The target is 5-carboxymethyl-2-hydroxymuconate delta-isomerase from Hyphomicrobiales.

Target sequence: MPHIIIDYSRGAGEHVAIDRLTLTVHRCVRDGGLVKPSAVRTLAREATYSCVGDEHVDNHFIQIIVRMAPGRTAETKQKLLTAVLEAARAIAAPALEGGRLGLRADLYESDPDFAVQAIAFV

Starting minibinder: GVELTPEERATYERAVREYMEVGMEELRRYIALARQGRPIEDDLADWSLEELEEALAELERRARER

Folding the sequences together gives this model.
Amino acid sequence: MPHIIIDYSRGAGEHVAIDRLTLTVHRCVRDGGLVKPSAVRTLAREATYSCVGDEHVDNHFIQIIVRMAPGRTAETKQKLLTAVLEAARAIAAPALEGGRLGLRADLYESDPDFAVQAIAFV
Amino acid sequence: GVELTPEERATYERAVREYMEVGMEELRRYIALARQGRPIEDDLADWSLEELEEALAELERRARER
């Protein structure tokens, strides 16, 4: 673990290169040194239905959810989130400047006693 | 493709540097605890001393490249 989920509003991919966003965020987390690189898994998912703020049809939202094991310091988690947000902002900058996009990064700690997996990468 | 302005690039590069700096500080602390036989709570508790040392060396290498 970490596992990263990028949820984005319907149609946001027309304004933000989601493939580049996903890769940049993945590399940011993978290359930070406090996680096993092979454990980093990143998914981007388009919402089937979405509502954003005042419901203007052109409003979009991208939420980056970082799930990781507990035990890192608060400072490290804050610096990770800042790096993730800046990596995503670099890709999303034109859409952010257009005034119709929200971009957010959150971190949640998972209890390792309540996670199980079957991993078979070659 | 999308290009970062110089200001956007500098902001991103600073954020990455600061993350790497705190990451290196934490790895040094974990290595010291591991050498004492005192693992700490988190998923790094399953890392060997060798894995911790390799992770620190990689971060130090990346810091020199920037």

Every structure and change in binding described here is computed, not measured.

## Candidate 1

The binder swaps are Glu8Phe + Leu27Phe + Asp43Asn + Leu59Ile. Glu8 sits near the target's like-charged Glu97, Leu27 grazes its Gly33, Asp43 forms a salt bridge with its Arg72, and Leu59 covers its Gly32 and Gly33.

Predicted binding is about the same, so the starting design remains the current lead. Phe8 meets target Arg89, Ala90 and Ala93, and Phe27 reaches target Leu34, but Asn43 trades the salt bridge for a hydrogen bond. Gains and losses may cancel.

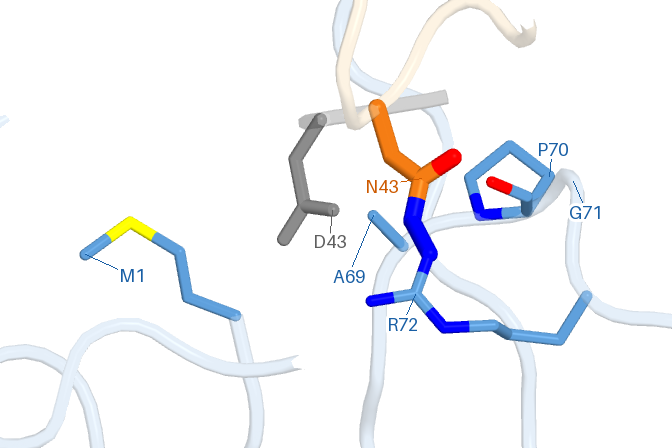
Asp43Asn beside target Ala69 and Arg72, with the old side chain gray, the new one orange and target residues blue. Dashes in these pictures mark polar contacts in a single prediction; the text follows the consensus of the predictions, so the two can differ.

## Candidate 2

Glu8Leu + Glu18Val + Leu44Arg changes position 8 again, along with Glu18, paired with target Lys79, and Leu44, which brushes target Leu34 and Arg72.

This is a far poorer predicted binder, with no reliable placement on the target. Removing a salt bridge and adding positive charge near target Arg72 could both contribute.

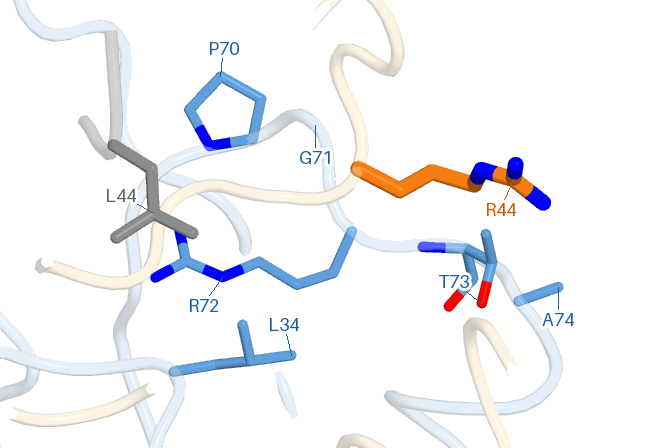
Leu44Arg laid onto the earlier pose, near target Leu34 and Arg72.

## Candidate 3

Asp42Asn + Asp43Glu alters the binder's loop, where Asp42 touches target Gly71 and Asp43 meets target Ala69 and Arg72.

The candidate is predicted to bind about as well and is not kept. Those contacts survive, including the salt bridge, probably because both swaps are conservative.

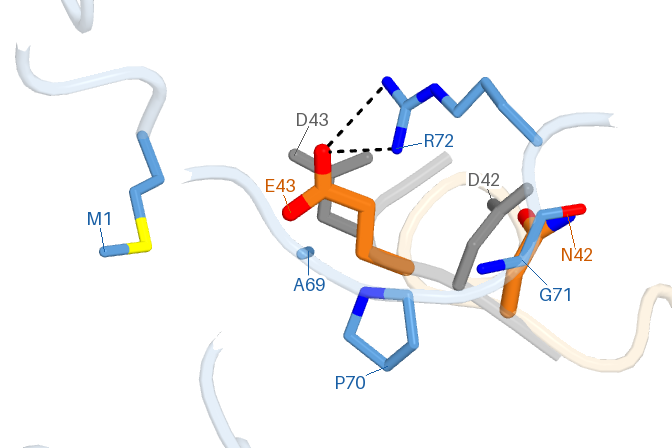
Asp42Asn + Asp43Glu beside target Ala69, Gly71 and Arg72.

## Candidate 4

Glu18Pro + Glu26Ala + Trp47Tyr replaces two first-helix glutamates and a loop aromatic. Glu18 pairs with target Lys79, Glu26 hydrogen-bonds to target Thr73 and Thr76, and Trp47 rests on target Val35 and Lys36.

The result is a better predicted binder and becomes the current lead. Pro18 and Tyr47 still touch the target's lysines, while Ala26 meets its Leu34. Nonpolar contact may suit this patch better than polar groups that must shed water, though no swap is isolated.

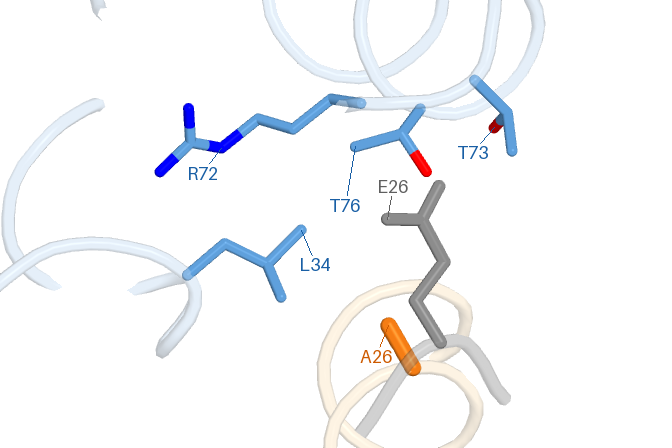
Glu26Ala among target Leu34, Thr73 and Thr76.

## Candidate 5

Leu44Phe + Leu59Met replaces a loop leucine on target Leu34 and Val35, and a second-helix leucine on target Gly32 and Gly33.

The pair is predicted to bind worse and is dropped. Met59 keeps both glycine contacts, but Phe44 shifts from target Val35 toward Gly33, and binder Tyr19 loses target Lys79. The ring may fit less well than leucine.

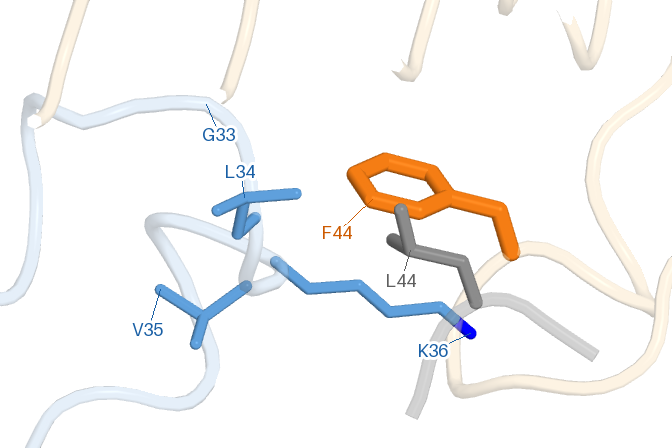
Leu44Phe against target Gly33, Leu34 and Val35.

## Candidate 6

The swaps are Glu3Asn + Ala15Ser + Tyr19Ile. Glu3 skims the target helix around Arg20, Ala15 touches target Ala83, and Tyr19 lies against target Gly32, Lys79 and Leu80.

Predicted binding hardly moves, and the current lead stands. Ile19 picks up target Leu34 and Ala83, but binder Leu44 and Arg62 lose packing, perhaps offsetting that gain.

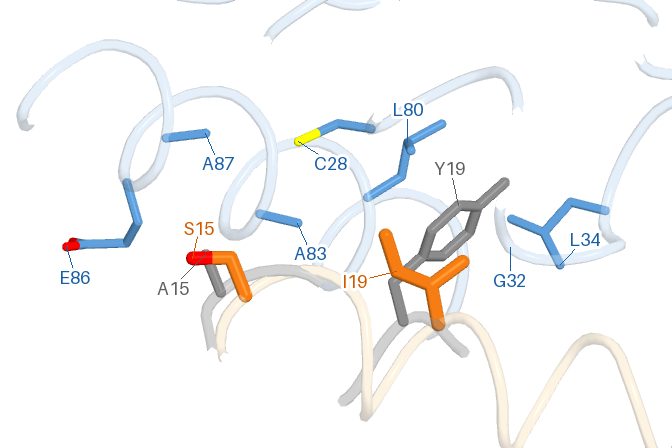
Ala15Ser + Tyr19Ile near target Leu34, Leu80 and Ala83.

## Candidate 7

Val2Pro + Ala15Leu changes a residue on target Asp19 and Arg20, and another facing target Ala83.

This version is predicted to bind far worse, and its position on the target is uncertain. Leucine may be too large where alanine and serine fit, or proline may constrain the binder's N-terminus.

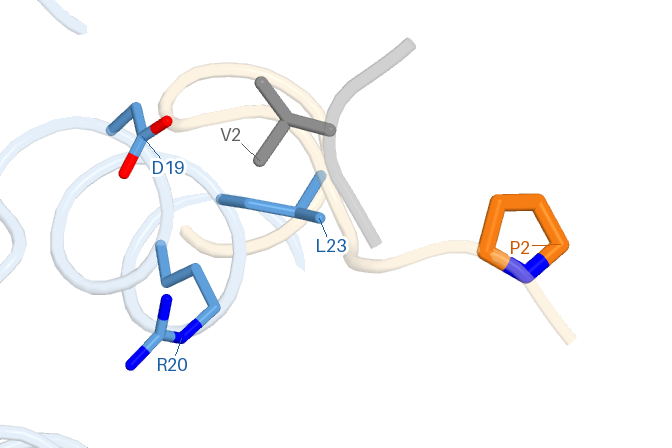
Val2Pro laid onto the earlier pose, beside target Asp19, Arg20 and Leu23.

## Candidate 8

In Tyr12Thr + Gly23Tyr, the outgoing tyrosine touches target Arg27 and Cys28 and hydrogen-bonds to Asp31. The glycine scarcely reaches target Gly32 and Leu34.

A poorer predicted binder results, so neither swap stays. Thr12 hydrogen-bonds to target Thr24 and Tyr23 meets target Gly33, Leu34 and Thr76, but binder Arg62 loses its salt bridge to target Asp31. The added contacts apparently cannot replace those lost.

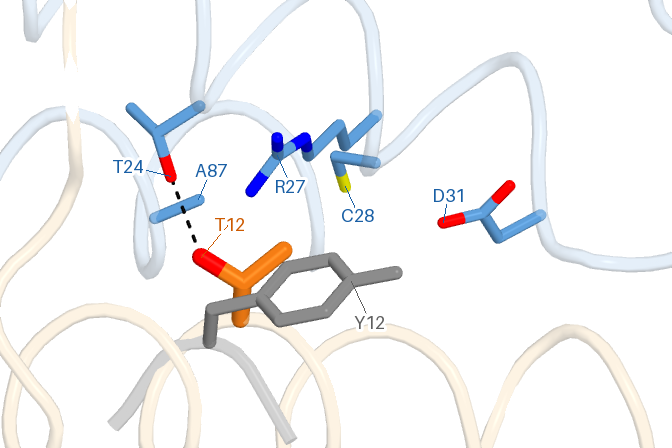
Tyr12Thr beside target Thr24, Arg27, Cys28 and Asp31.

## Candidate 9

Tyr12Arg + Tyr19Met + Arg29Lys replaces the tyrosines lying on target Cys28 and Leu80, respectively, and an arginine with no lasting target contact.

Predicted binding is essentially unchanged, as is the current lead. Met19 nestles among target Cys28, Gly32, Leu34 and Leu80, while Arg12 approaches target Arg27. Charge repulsion may offset useful packing.

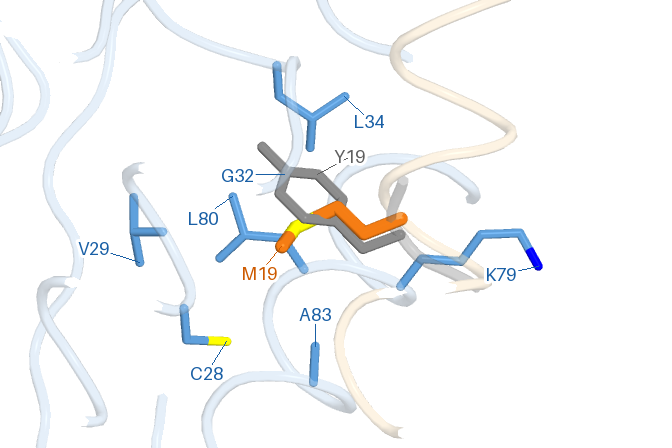
Tyr19Met among target Cys28, Leu34 and Leu80.

## Candidate 10

Next comes Tyr19Met + Gly23Ala + Asp42Asn. Tyr19 contacts target Gly32, Lys79 and Leu80, Gly23 hardly touches the target, and Asp42 now leans on target Arg72.

The combination is predicted to bind better and becomes the current lead. Met19 occupies the largely nonpolar patch between target Cys28, Leu34, Leu80 and Ala83. Ala23 meets target Gly33 and Leu34, and Asn42 adds target Gly71. Alanine's small, helix-favoring side chain may matter, since the other swaps appeared in neutral candidates, but it is not tested alone.

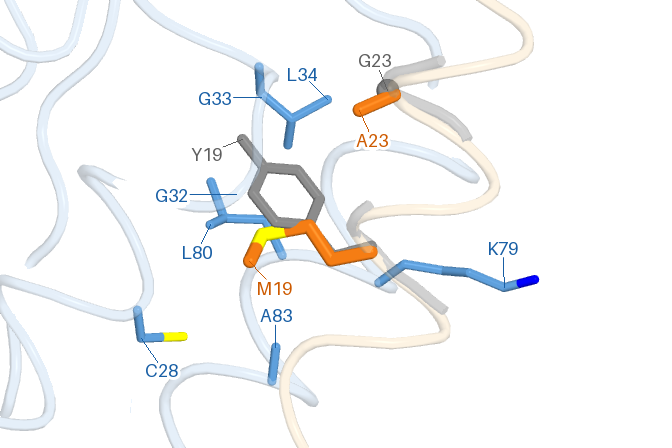
Tyr19Met + Gly23Ala against target Cys28, Gly33, Leu34 and Leu80.

## Candidate 11

Val2Gln + Met19Lys + Asn42Tyr changes Val2 on target Arg20, Met19 in its nonpolar patch, and Asn42 on target Gly71 and Arg72.

The design is a much poorer predicted binder, without a dependable pose. Burying lysine's charge is a plausible cause, although the other swaps may contribute.

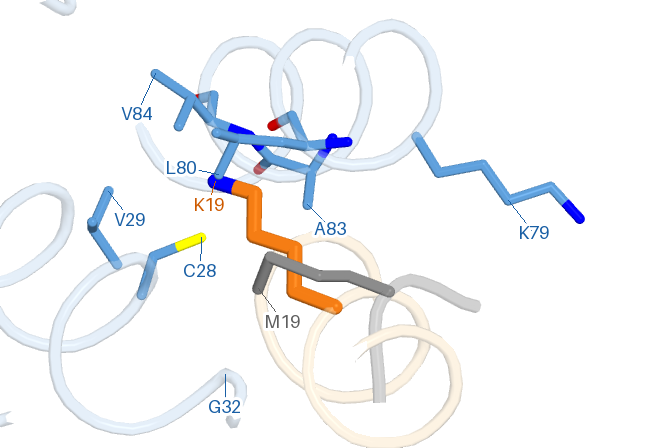
Met19Lys laid onto the earlier pose, among target Cys28, Leu80 and Ala83.

## Candidate 12

Val2Leu + Glu3Asp adjusts the binder's N-terminus, where Val2 contacts target Arg20 and Glu3 only grazes it.

This better predicted binder takes over as the current lead. Leu2 reaches target Thr24 and Arg27, and Asp3 makes a backbone hydrogen bond with target Arg20. Together they may secure the end of the chain.

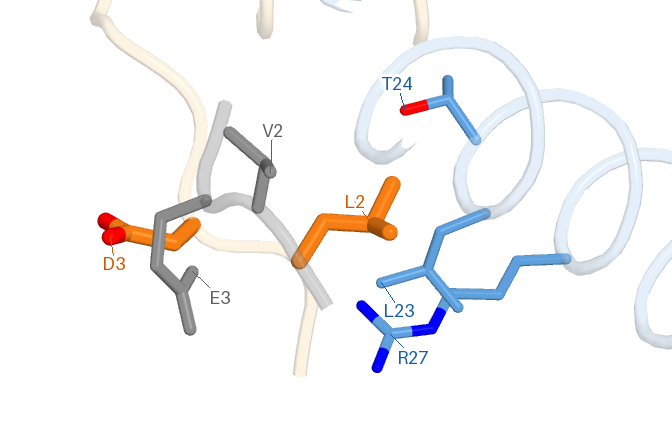
Val2Leu + Glu3Asp near target Thr24 and Arg27, with the old binder laid onto the new pose.

## Candidate 13

The swaps are Glu8Gln + Ala23His + Glu41Trp. Glu8 now forms a salt bridge with target Arg20, Ala23 sits on target Gly33 and Leu34, and Glu41 brushes target Pro70 and Gly71.

The candidate is predicted to bind far worse and yields no trustworthy complex. Histidine may crowd position 23, as tyrosine perhaps does, and neutralizing Glu8 may add to the cost.

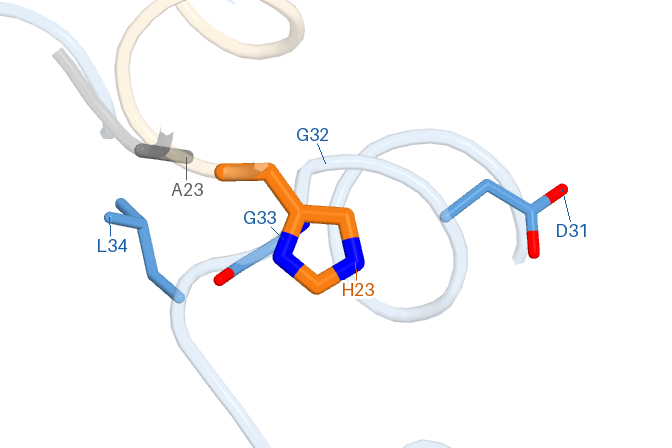
Ala23His beside target Gly32, Gly33 and Leu34.

## Candidate 14

Val22Ala + Asn42Gly trims a helix residue on target Thr76 and Lys79, and a loop residue on target Gly71 and Arg72.

The outcome is a far poorer predicted binder, which is discarded. Both new residues make only glancing contact. Lost packing, perhaps with a more flexible loop, could explain the drop.

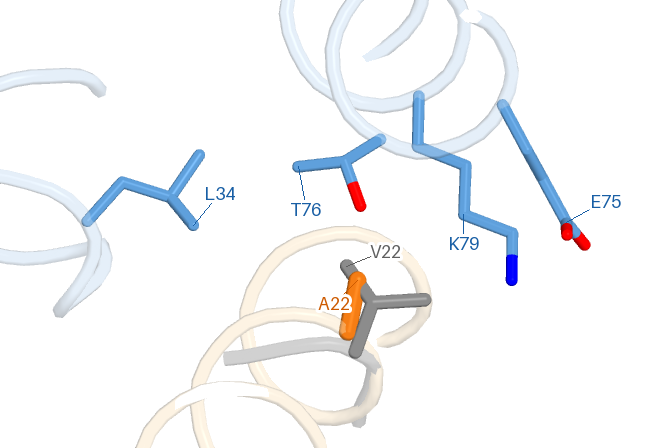
Val22Ala near target Thr76 and Lys79.

## Candidate 15

Val16Met + Tyr30Asp changes two first-helix positions. Val16 just reaches target Cys28 and Ala83, while Tyr30 has no stable target partner.

Predicted to bind better, this becomes the current lead. Met16 packs against target Cys28 and Asp31, and Asp30 lightly touches target Arg72. Binder Asp43 gives up its Arg72 salt bridge but hydrogen-bonds to the backbone of target Ala69. Methionine's reach and the rearranged loop contacts may both help.

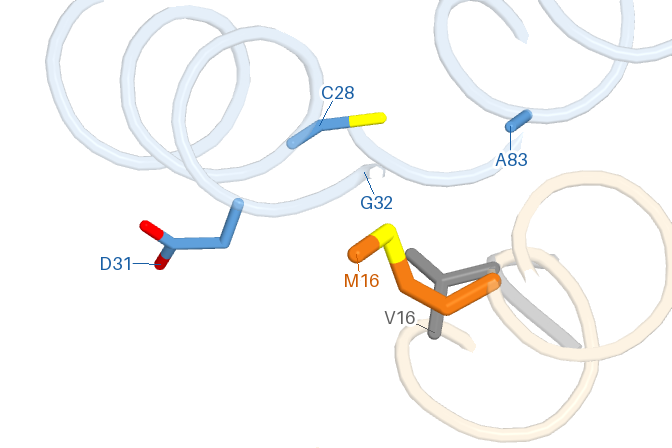
Val16Met beside target Cys28 and Asp31.

## Candidate 16

The swaps are Thr11Ile + Val22Ala + Glu41Lys + Asp43Glu. Thr11 touches target Ala90, Val22 meets target Glu75, Thr76 and Lys79, Glu41 skims target Pro70 and Gly71, and Asp43 contacts target Val35 and Ala69.

This is a better predicted binder, and all four swaps are kept. Glu43 additionally reaches target Met68, and binder Tyr12 gains a hydrogen bond to the backbone of target Arg27. Ile11 and Lys41 keep the same partners. Ala22 again loses packing, so candidate 14's drop may owe more to Asn42Gly, although the backgrounds differ.

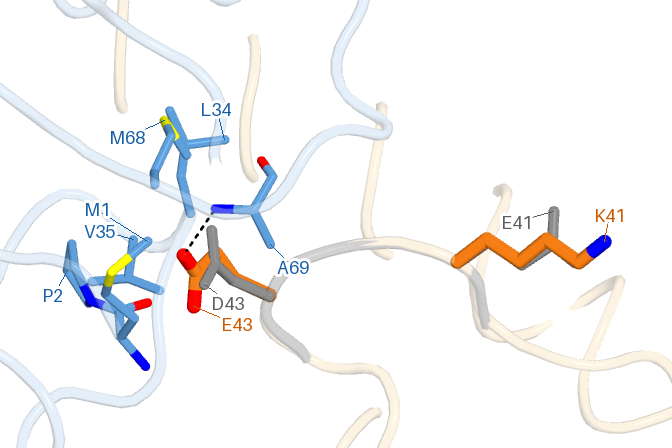
Glu41Lys + Asp43Glu with target Val35, Met68 and Ala69.

## What the predictions favor

Candidate 16 is the best overall, a far better predicted binder than the start, with a confidently modelled interface.

Final sequence: GLDLTPEERAIYERAMRPMMEAAMEALRRDIALARQGRPIKNELADYSLEELEEALAELERRARER

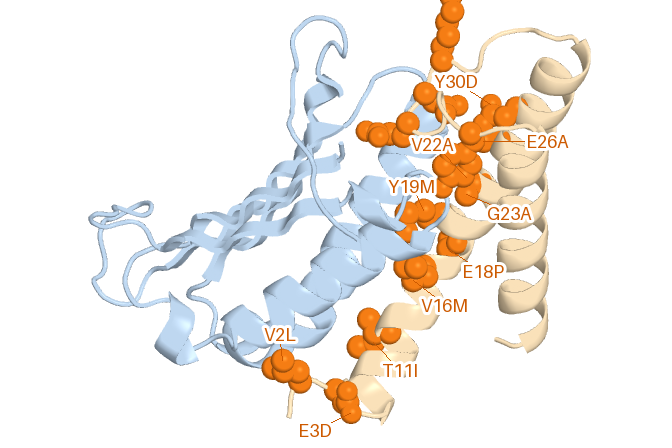
The final complex, with the target pale blue, the binder pale orange and side chains that differ from the start as orange spheres.

The predictions favor a largely nonpolar face on the binder's first helix: tyrosine at 12 and flexible methionines at 16 and 19 around target Cys28, with small residues at 15 and 23. At the N-terminus, Leu2, Asp3 and Glu8 gather around target Arg20.

Further along, the favored binder pairs Asp30 with target Arg72 and Asp46 with target Lys36. Its loop places Asn42 on target Gly71 and Arg72, Glu43 at the backbone of target Ala69, and Leu44 on target Val35.

Because swaps come in groups, the warnings are inferences. The predictions argue against bulk at binder positions 15 and 23, charge at 19, threonine at 12, glycine at 42, and arginine or phenylalanine at 44.